Side-chain substitutions in an antibody Fv against an Imm33 domain protein

The target is an immunity protein Imm33 domain-containing protein from Actinomycetes.

Target sequence: MGTFDCIPRAGGCVVSKNVINGVAPVRWMVRHEPLNPMDNGWRVFSGIDTDEFIADPHNMAVVDYNTLCDIEPACIPVFALPAGSDIQLIIDDEGRRRWFDSNSGDELLF

Starting Fv, numbered sequentially along each chain: VH: QITLKESGPTLVKPTQTLTLTCTFSGFKLRYFGIAISWIRQPPGKALEWLALIEYDDDTENNPSLKSRLTVTKDTSKNQVVLTMTNMDPVDTATYYCARGRPLRGFNYWGQGTLVTVSS VL: DIQMTQSPSSLSTSVGDRVTITCRASQGIYLGLAWYQQKPGKAPKLLIYEVAYLQSGVASRFSGSGSGTDFTFTISSLQPEDVATYFCQQRLSSPPTFGQGTKLEIK

The predicted pose of the binder on its target:
């Protein structure tokens, strides 16, 4: 089990506890402008998270982005996308991870 | 590039059923977290959320109106339809359709359509 | 339903002034607050979501803050194009509910 950072100085992000606790996979990510220097602006949700669930900060965890990447390696290539990004992760029947822009529906290729 | 537009009658008599159509473009309703809501604004008053339909056909109605409201969608036409029964003069308002996200609020709106309920 | 109450109901001030509008929820709403701008005859425009996050394409002179039940919307330096009605919205529980609005004018 590695102790290295896949993305050096990636910063912290806010992740649904449903993702952190393994209840559901990453489904949707958005990038805000950072709140502070330690915040990279990424907010990460599962497919079962409701508006009410997301609005309660007790249901969210602040983690290093590399911790998120350990849970879902598909988050590695999307790290550098700019603030304002709104993307969706589709996991097909074979387990393949594909990212799509939430507005256009276009697949993101890395 | 994302647009929504409301269409339907502008004058309805009391007790009649209102049917409004929201035609949208520039996005697909198939992704998690995208839903179309209907929201109305009586002249000079606050906005009131009415109902939504999600990508998977799940719907939710404002409890204060829920027996009067039906929302459906036609994905082949990029349309969402609101049906509101037993219209009354107090239902006179501008009716909007809007796209919402769990975190983002309503970031895209139609231009709105004024519906007047009068004898 | 969660009630949203804004103050003041109207405000008249000068170009370049700092503008502050407040919104109070009838119960705690955590981060579930958004701010909108609406000009006459137009649909609302989202400015701020989750209390403090600026919507893409919105000028940096707009900001939001607050917690619990008390929230503040600020325009750091009023511009002529900012004449509009502003209102808050809670998103914590269904139905989402809106404040009654604050009409902002330039004197």

All structures and binding outcomes here are predicted by computer, and none comes from an experiment.

VL Y30, in CDR-L1, rests against target D56 and P57. What does VL Y30L do?

Predicted binding is reduced, so the starting Fv remains the working design, the one each new design is built on and compared with. The variant yields no reliable model of the complex. A flat aromatic ring may cover the target's proline better than a branched leucine can.

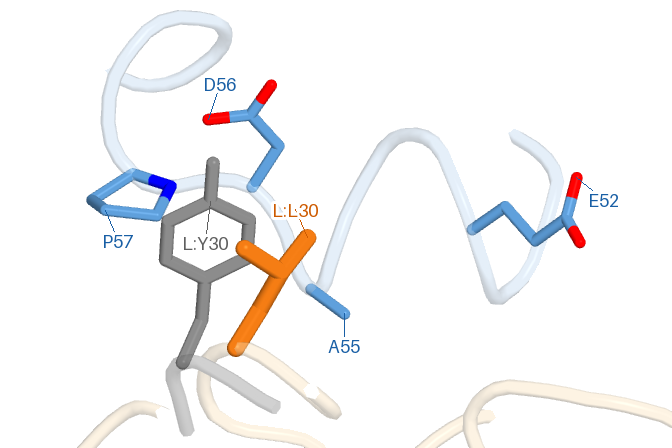
VL Y30L near target E52, A55, D56 and P57, with the old side chain in gray, the new one in orange and target residues in blue. The close-ups each come from a single predicted structure, whose polar contacts are dashed; the text follows the consensus of the predictions, so the two can differ.

VL Y53, in CDR-L2, touches target H32 and L35 and hydrogen-bonds to target R43. What happens when it changes along with the CDR-L1 tyrosine, in VL Y30G+Y53I?

The pair is predicted to be damaging and is dropped. Its placement on the target is uncertain. Glycine leaves no side chain to meet target D56 and P57, which could explain the loss, but this design cannot separate the two substitutions.

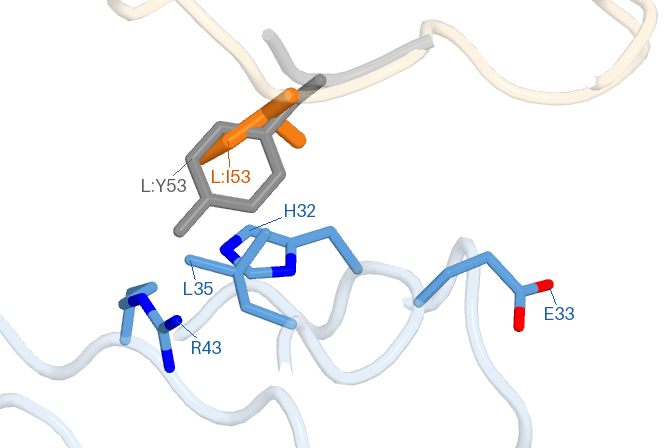
VL Y53I with target H32, E33, L35 and R43.

In CDR-H3, VH L103 lies against target I54, while VH R104 grazes target V30 and H32. How does VH L103D+R104V fare?

Predicted binding is reduced, and the working design stands. There is no dependable structure to inspect. One plausible cost is putting a charged aspartate against a hydrophobic isoleucine, though the valine may also contribute.

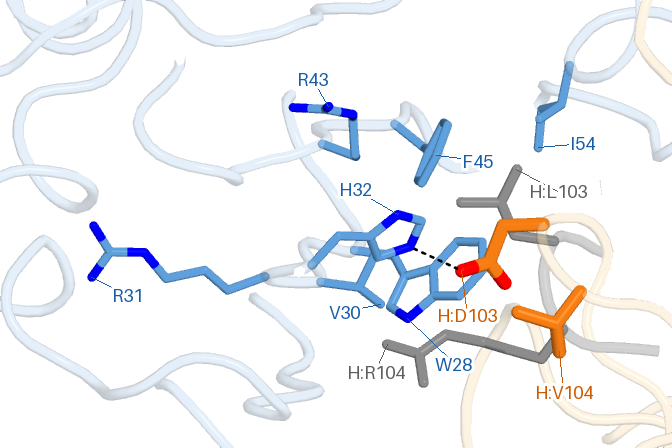
VH L103D+R104V among target W28, V30, H32, F45 and I54.

VL L92, in CDR-L3, only brushes target E52 and A55. What follows from VL L92Y?

This substitution is predicted to be advantageous and enters the working design. The tyrosine packs against target E52 and hydrogen-bonds to it. Its longer reach and polar tip probably suit this acidic helix residue better than leucine does.

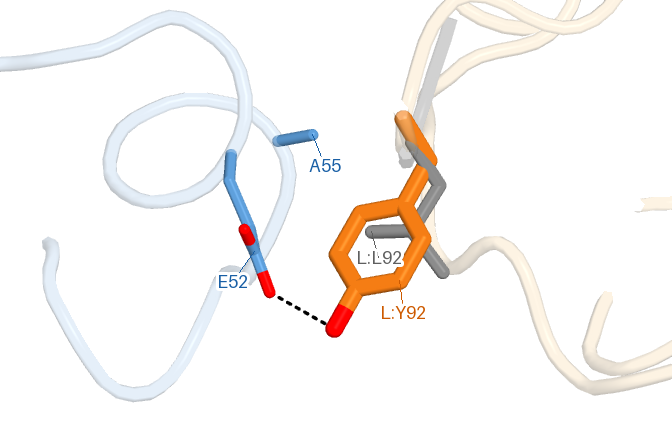
VL L92Y beside target E52 and A55.

With VL Y92 now touching and hydrogen-bonding to target E52, what is the effect of VL Y92N?

It is predicted to be damaging, so tyrosine stays. The complex cannot be modelled with confidence. Asparagine can also donate hydrogen bonds, which suggests that polarity is not enough without the ring's length or surface.

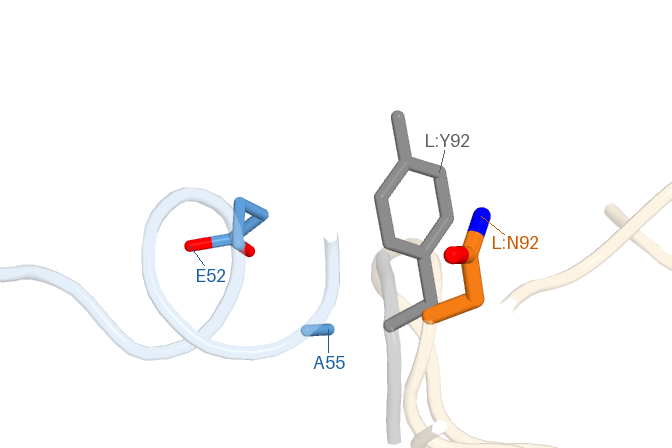
VL Y92N beside target E52 and A55.

VH L103 now contacts target F45 and I54, and VL G32, in CDR-L1, just reaches target A55. What comes of VH L103S + VL G32W?

Predicted binding is greatly reduced, and neither substitution is kept. No trustworthy bound arrangement emerges. Serine may give up hydrophobic contact, and tryptophan may not fit where glycine sat; either or both could be responsible.

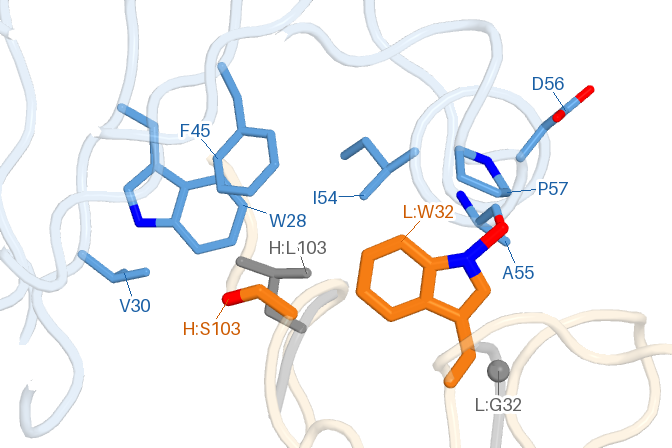
VH L103S + VL G32W with target F45, I54, A55, D56 and P57.

VH P102, in CDR-H3, touches target W28, D51 and I54, next to VH L103 on target F45 and I54. How does VH P102L+L103F compare?

Predicted binding is improved, and both substitutions are carried forward. VH L102 contacts target D51 and I54, while VH F103 spans target W28, F45 and I54 and hydrogen-bonds through its backbone to target D51. Nearby, VH R104 and VL Y49 gain hydrogen bonds to target H32, with the arginine also packing against it. Phenylalanine seems well matched to this aromatic, hydrophobic patch, and removing proline may let the loop adjust, but the credit belongs to the pair.

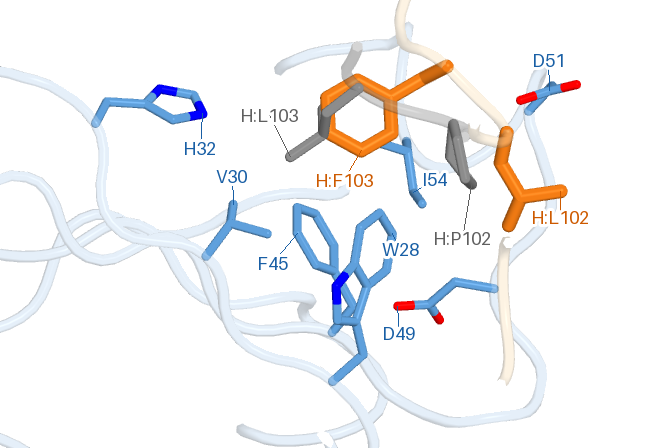
VH P102L+L103F among target W28, V30, H32, F45, D51 and I54.

VH F32, in CDR-H1, sits against target R27, W28 and G47, its backbone hydrogen-bonded to target Q88. VL Y30 covers target A55, D56 and P57. What does VH F32W + VL Y30W do?

The combination is predicted to be severely damaging and is set aside. Its contacts cannot be assigned reliably. The larger indole ring may be too bulky at one or both sites.

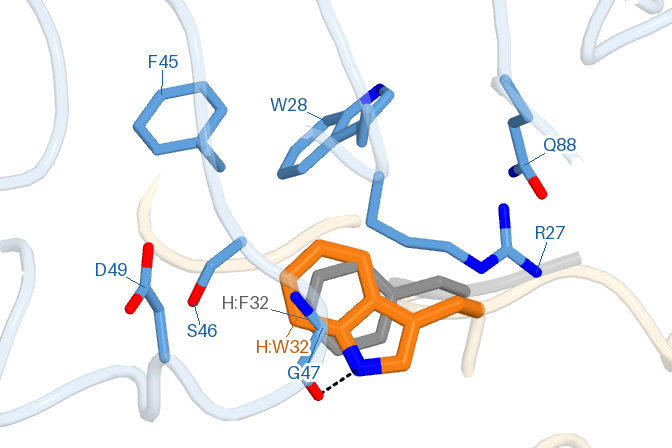
VH F32W near target R27, W28, S46, G47 and Q88.

VL G32 has only a glancing contact with target A55. What happens with VL G32V?

Predicted binding is sharply reduced, so glycine remains. No convincing complex is obtained. Since both valine and tryptophan here appear in much poorer designs, the position probably has little room or needs a backbone shape that glycine adopts most easily.

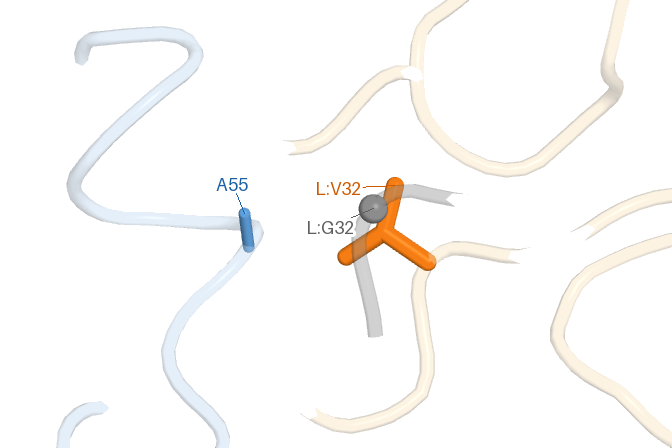
VL G32V next to target A55.

VL L31, in CDR-L1, touches target A55 and P57 and shares a backbone-to-backbone hydrogen bond with that alanine. VL Y92 at this stage simply leans on target E52. How does VL L31R+Y92F fare?

The pair is predicted to be damaging and is not adopted. VL R31 keeps the backbone bond but loses the packing, while VL F92 still meets target E52. Elsewhere, VH Y31 gains a hydrogen bond to the backbone of target G105, and VH R104 stops packing against target H32. The lost leucine contacts are a likely cost, although the missing tyrosine hydroxyl may matter too.

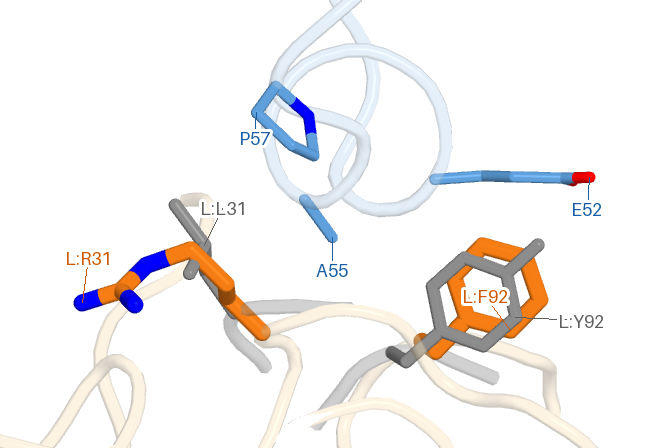
VL L31R+Y92F with target E52, A55 and P57.

VL Y53 still touches target H32 and L35 and hydrogen-bonds to target R43. What does VL Y53I do alone?

Predicted binding is improved, and isoleucine joins the working design. It contacts target H32 and gives up the hydrogen bond. VH F32 picks up target S46, VH F103 trades target W28 and F45 for A55, and VH R104 loses its packing against target H32. These shifts do not clearly explain the gain. The result does suggest that glycine was the liability in VL Y30G+Y53I, though the surrounding sequence has since changed.

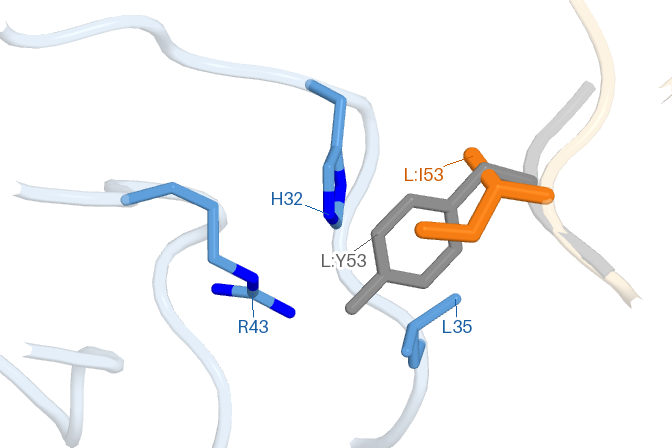
VL Y53I with target H32, L35 and R43.

VH F32 now lies against target R27, W28, S46 and G47, while VH G100, in CDR-H3, has no lasting target contact. What results from VH F32V+G100R?

Together they are predicted to be advantageous, and both are kept. Valine retains the contacts with target R27, W28 and G47 and the backbone bond to target Q88, while the arginine only skims target D51. VH F103 gains target V30, R43 and F45 and leaves A55, and VH L102 loses target I54. A smaller residue at VH 32 may let the loops settle, or the added positive charge may suit the acidic surface; neither is tested alone.

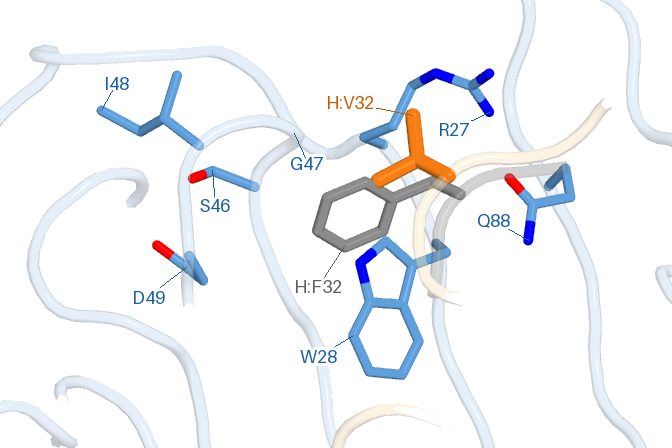
VH F32V near target R27, W28, S46, G47 and Q88.

VH R101, in CDR-H3, lies along target W28 and forms a salt bridge with target D86. What is the effect of VH R101G?

Predicted binding is greatly reduced, and arginine is retained. The Fv cannot be placed on the target with any certainty. Glycine offers neither charge nor packing surface, so both interactions are presumably lost.

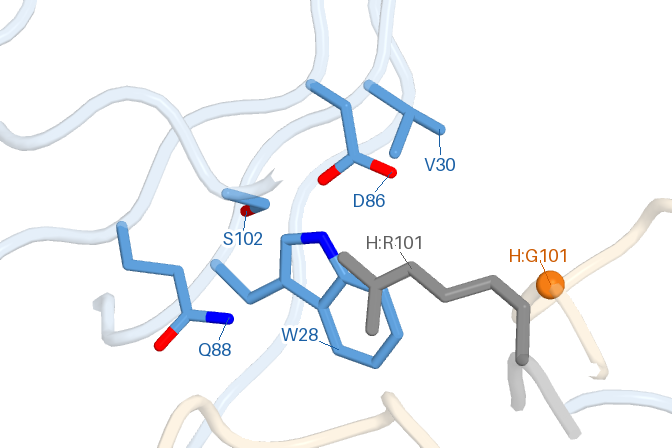
VH R101G with target W28, V30, D86, Q88 and S102.

VH I34, in CDR-H1, touches target S102, and VH L102 contacts target W28 and D51. How does VH I34T+L102A compare?

This design is predicted to be highly damaging to binding and is discarded. Threonine makes no steady target contact, and alanine reaches only target W28. VL R91 also loses its packing against target D51, although VH R100 gains a salt bridge there. The lost packing apparently outweighs that bridge, but each substitution's share is unknown.

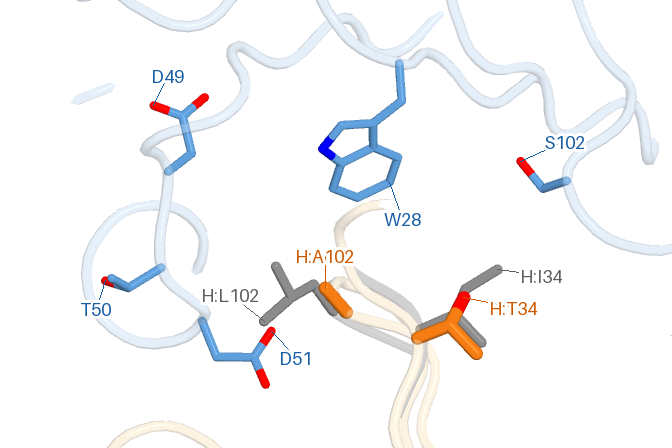
VH I34T+L102A among target W28, D49, T50, D51 and S102.

Given that VH R101 meets both the ring of target W28 and the charge of target D86, what does VH R101I do?

Predicted binding is strongly reduced, leaving the working design as it is. Isoleucine still packs against target W28 but cannot form the salt bridge. Hydrophobic contact alone therefore seems insufficient here.

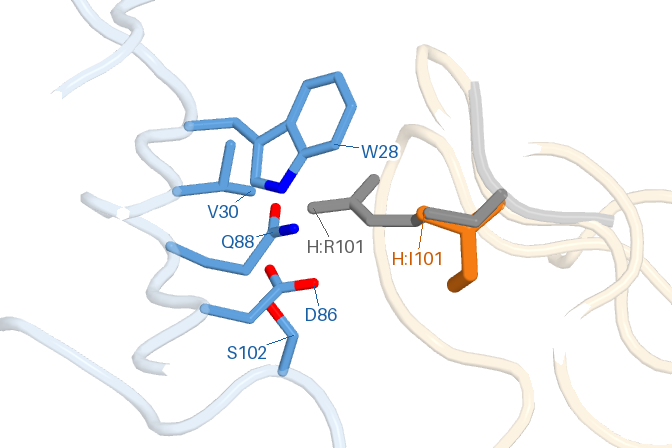
VH R101I with target W28, V30, D86, Q88 and S102.

What about VH R101L, at the same site beside target W28 and D86?

Leucine is predicted to be severely damaging, and arginine stays. The new side chain scarcely reaches target D86 and no longer packs against target W28. VH R100 gains a salt bridge to target D51, VH L102 meets target T50, and VL Y49 packs against target H32, yet these do not compensate. All three replacements remove the charge facing target D86, the likeliest shared cause.

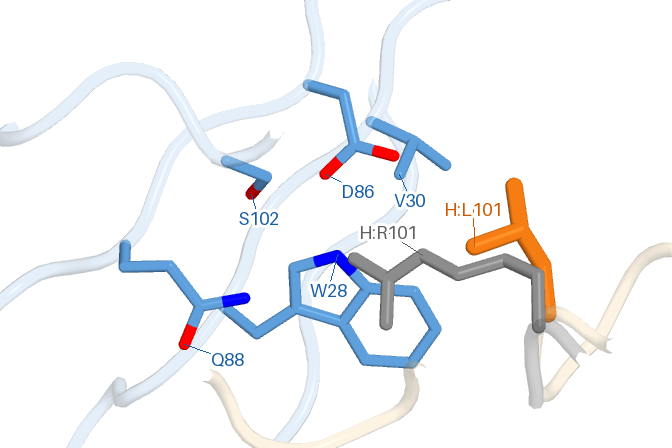
VH R101L with target W28, V30, D86, Q88 and S102.

VH R104 now makes only faint contact with target V30, R31 and D86. What follows from VH R104K?

Predicted binding is improved, and lysine enters the working design. It has no persistent contact with the target, so the contacts do not explain the gain. It may keep a useful positive charge while taking up less room.

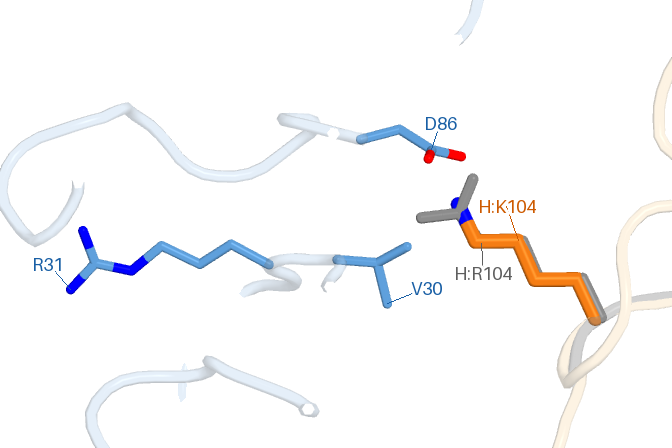
VH R104K near target V30, R31 and D86.

The best design overall carries VH F32V+G100R+P102L+L103F+R104K and VL Y53I+L92Y. Its predicted binding is greatly improved over the starting Fv, and its interface is modelled with confidence.

Its sequence: VH: QITLKESGPTLVKPTQTLTLTCTFSGFKLRYVGIAISWIRQPPGKALEWLALIEYDDDTENNPSLKSRLTVTKDTSKNQVVLTMTNMDPVDTATYYCARRRLFKGFNYWGQGTLVTVSS VL: DIQMTQSPSSLSTSVGDRVTITCRASQGIYLGLAWYQQKPGKAPKLLIYEVAILQSGVASRFSGSGSGTDFTFTISSLQPEDVATYFCQQRYSSPPTFGQGTKLEIK

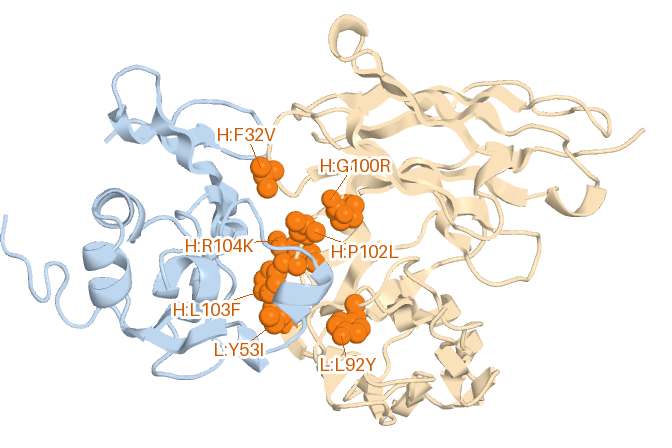
The whole final complex, with the target in pale blue, the Fv in pale orange and the side chains that differ from the start as orange spheres.

The predictions favor a binder that covers the target's hydrophobic strand residues and pairs the neighboring acids with positive charges. CDR-H3 does much of this, with arginine at VH 101 bridging to target D86, leucine at VH 102 against target W28 and D51, and phenylalanine at VH 103 among target W28, V30, H32, R43, F45 and I54. VL R91 supplies the salt bridge to target D51. Lysine is preferred to arginine at VH 104.

Around that center, the favored design has a compact valine at VH 32, introduced together with arginine at VH 100. VH Y31 covers target Q88, F100, S102 and G105, VH I34 meets target S102, and VH R99 and the backbone of VH K28 hydrogen-bond to target N103. Along the target's largely helical stretch from E52 to P57, the predictions favor tyrosines at VL 30 and 92, leucine at VL 31 and glycine at VL 32. An aliphatic isoleucine at VL 53 suits target H32 and L35.

The predictions argue most clearly against removing the charge at VH 101 or adding bulk at VL 32, and also against trading the tyrosines at VL 30 and 92 for smaller side chains. On the less direct evidence of paired substitutions, they disfavor small polar or acidic residues at VH 103, arginine at VL 31, shrinking VH 34 and 102 together, and placing tryptophan at both VH 32 and VL 30.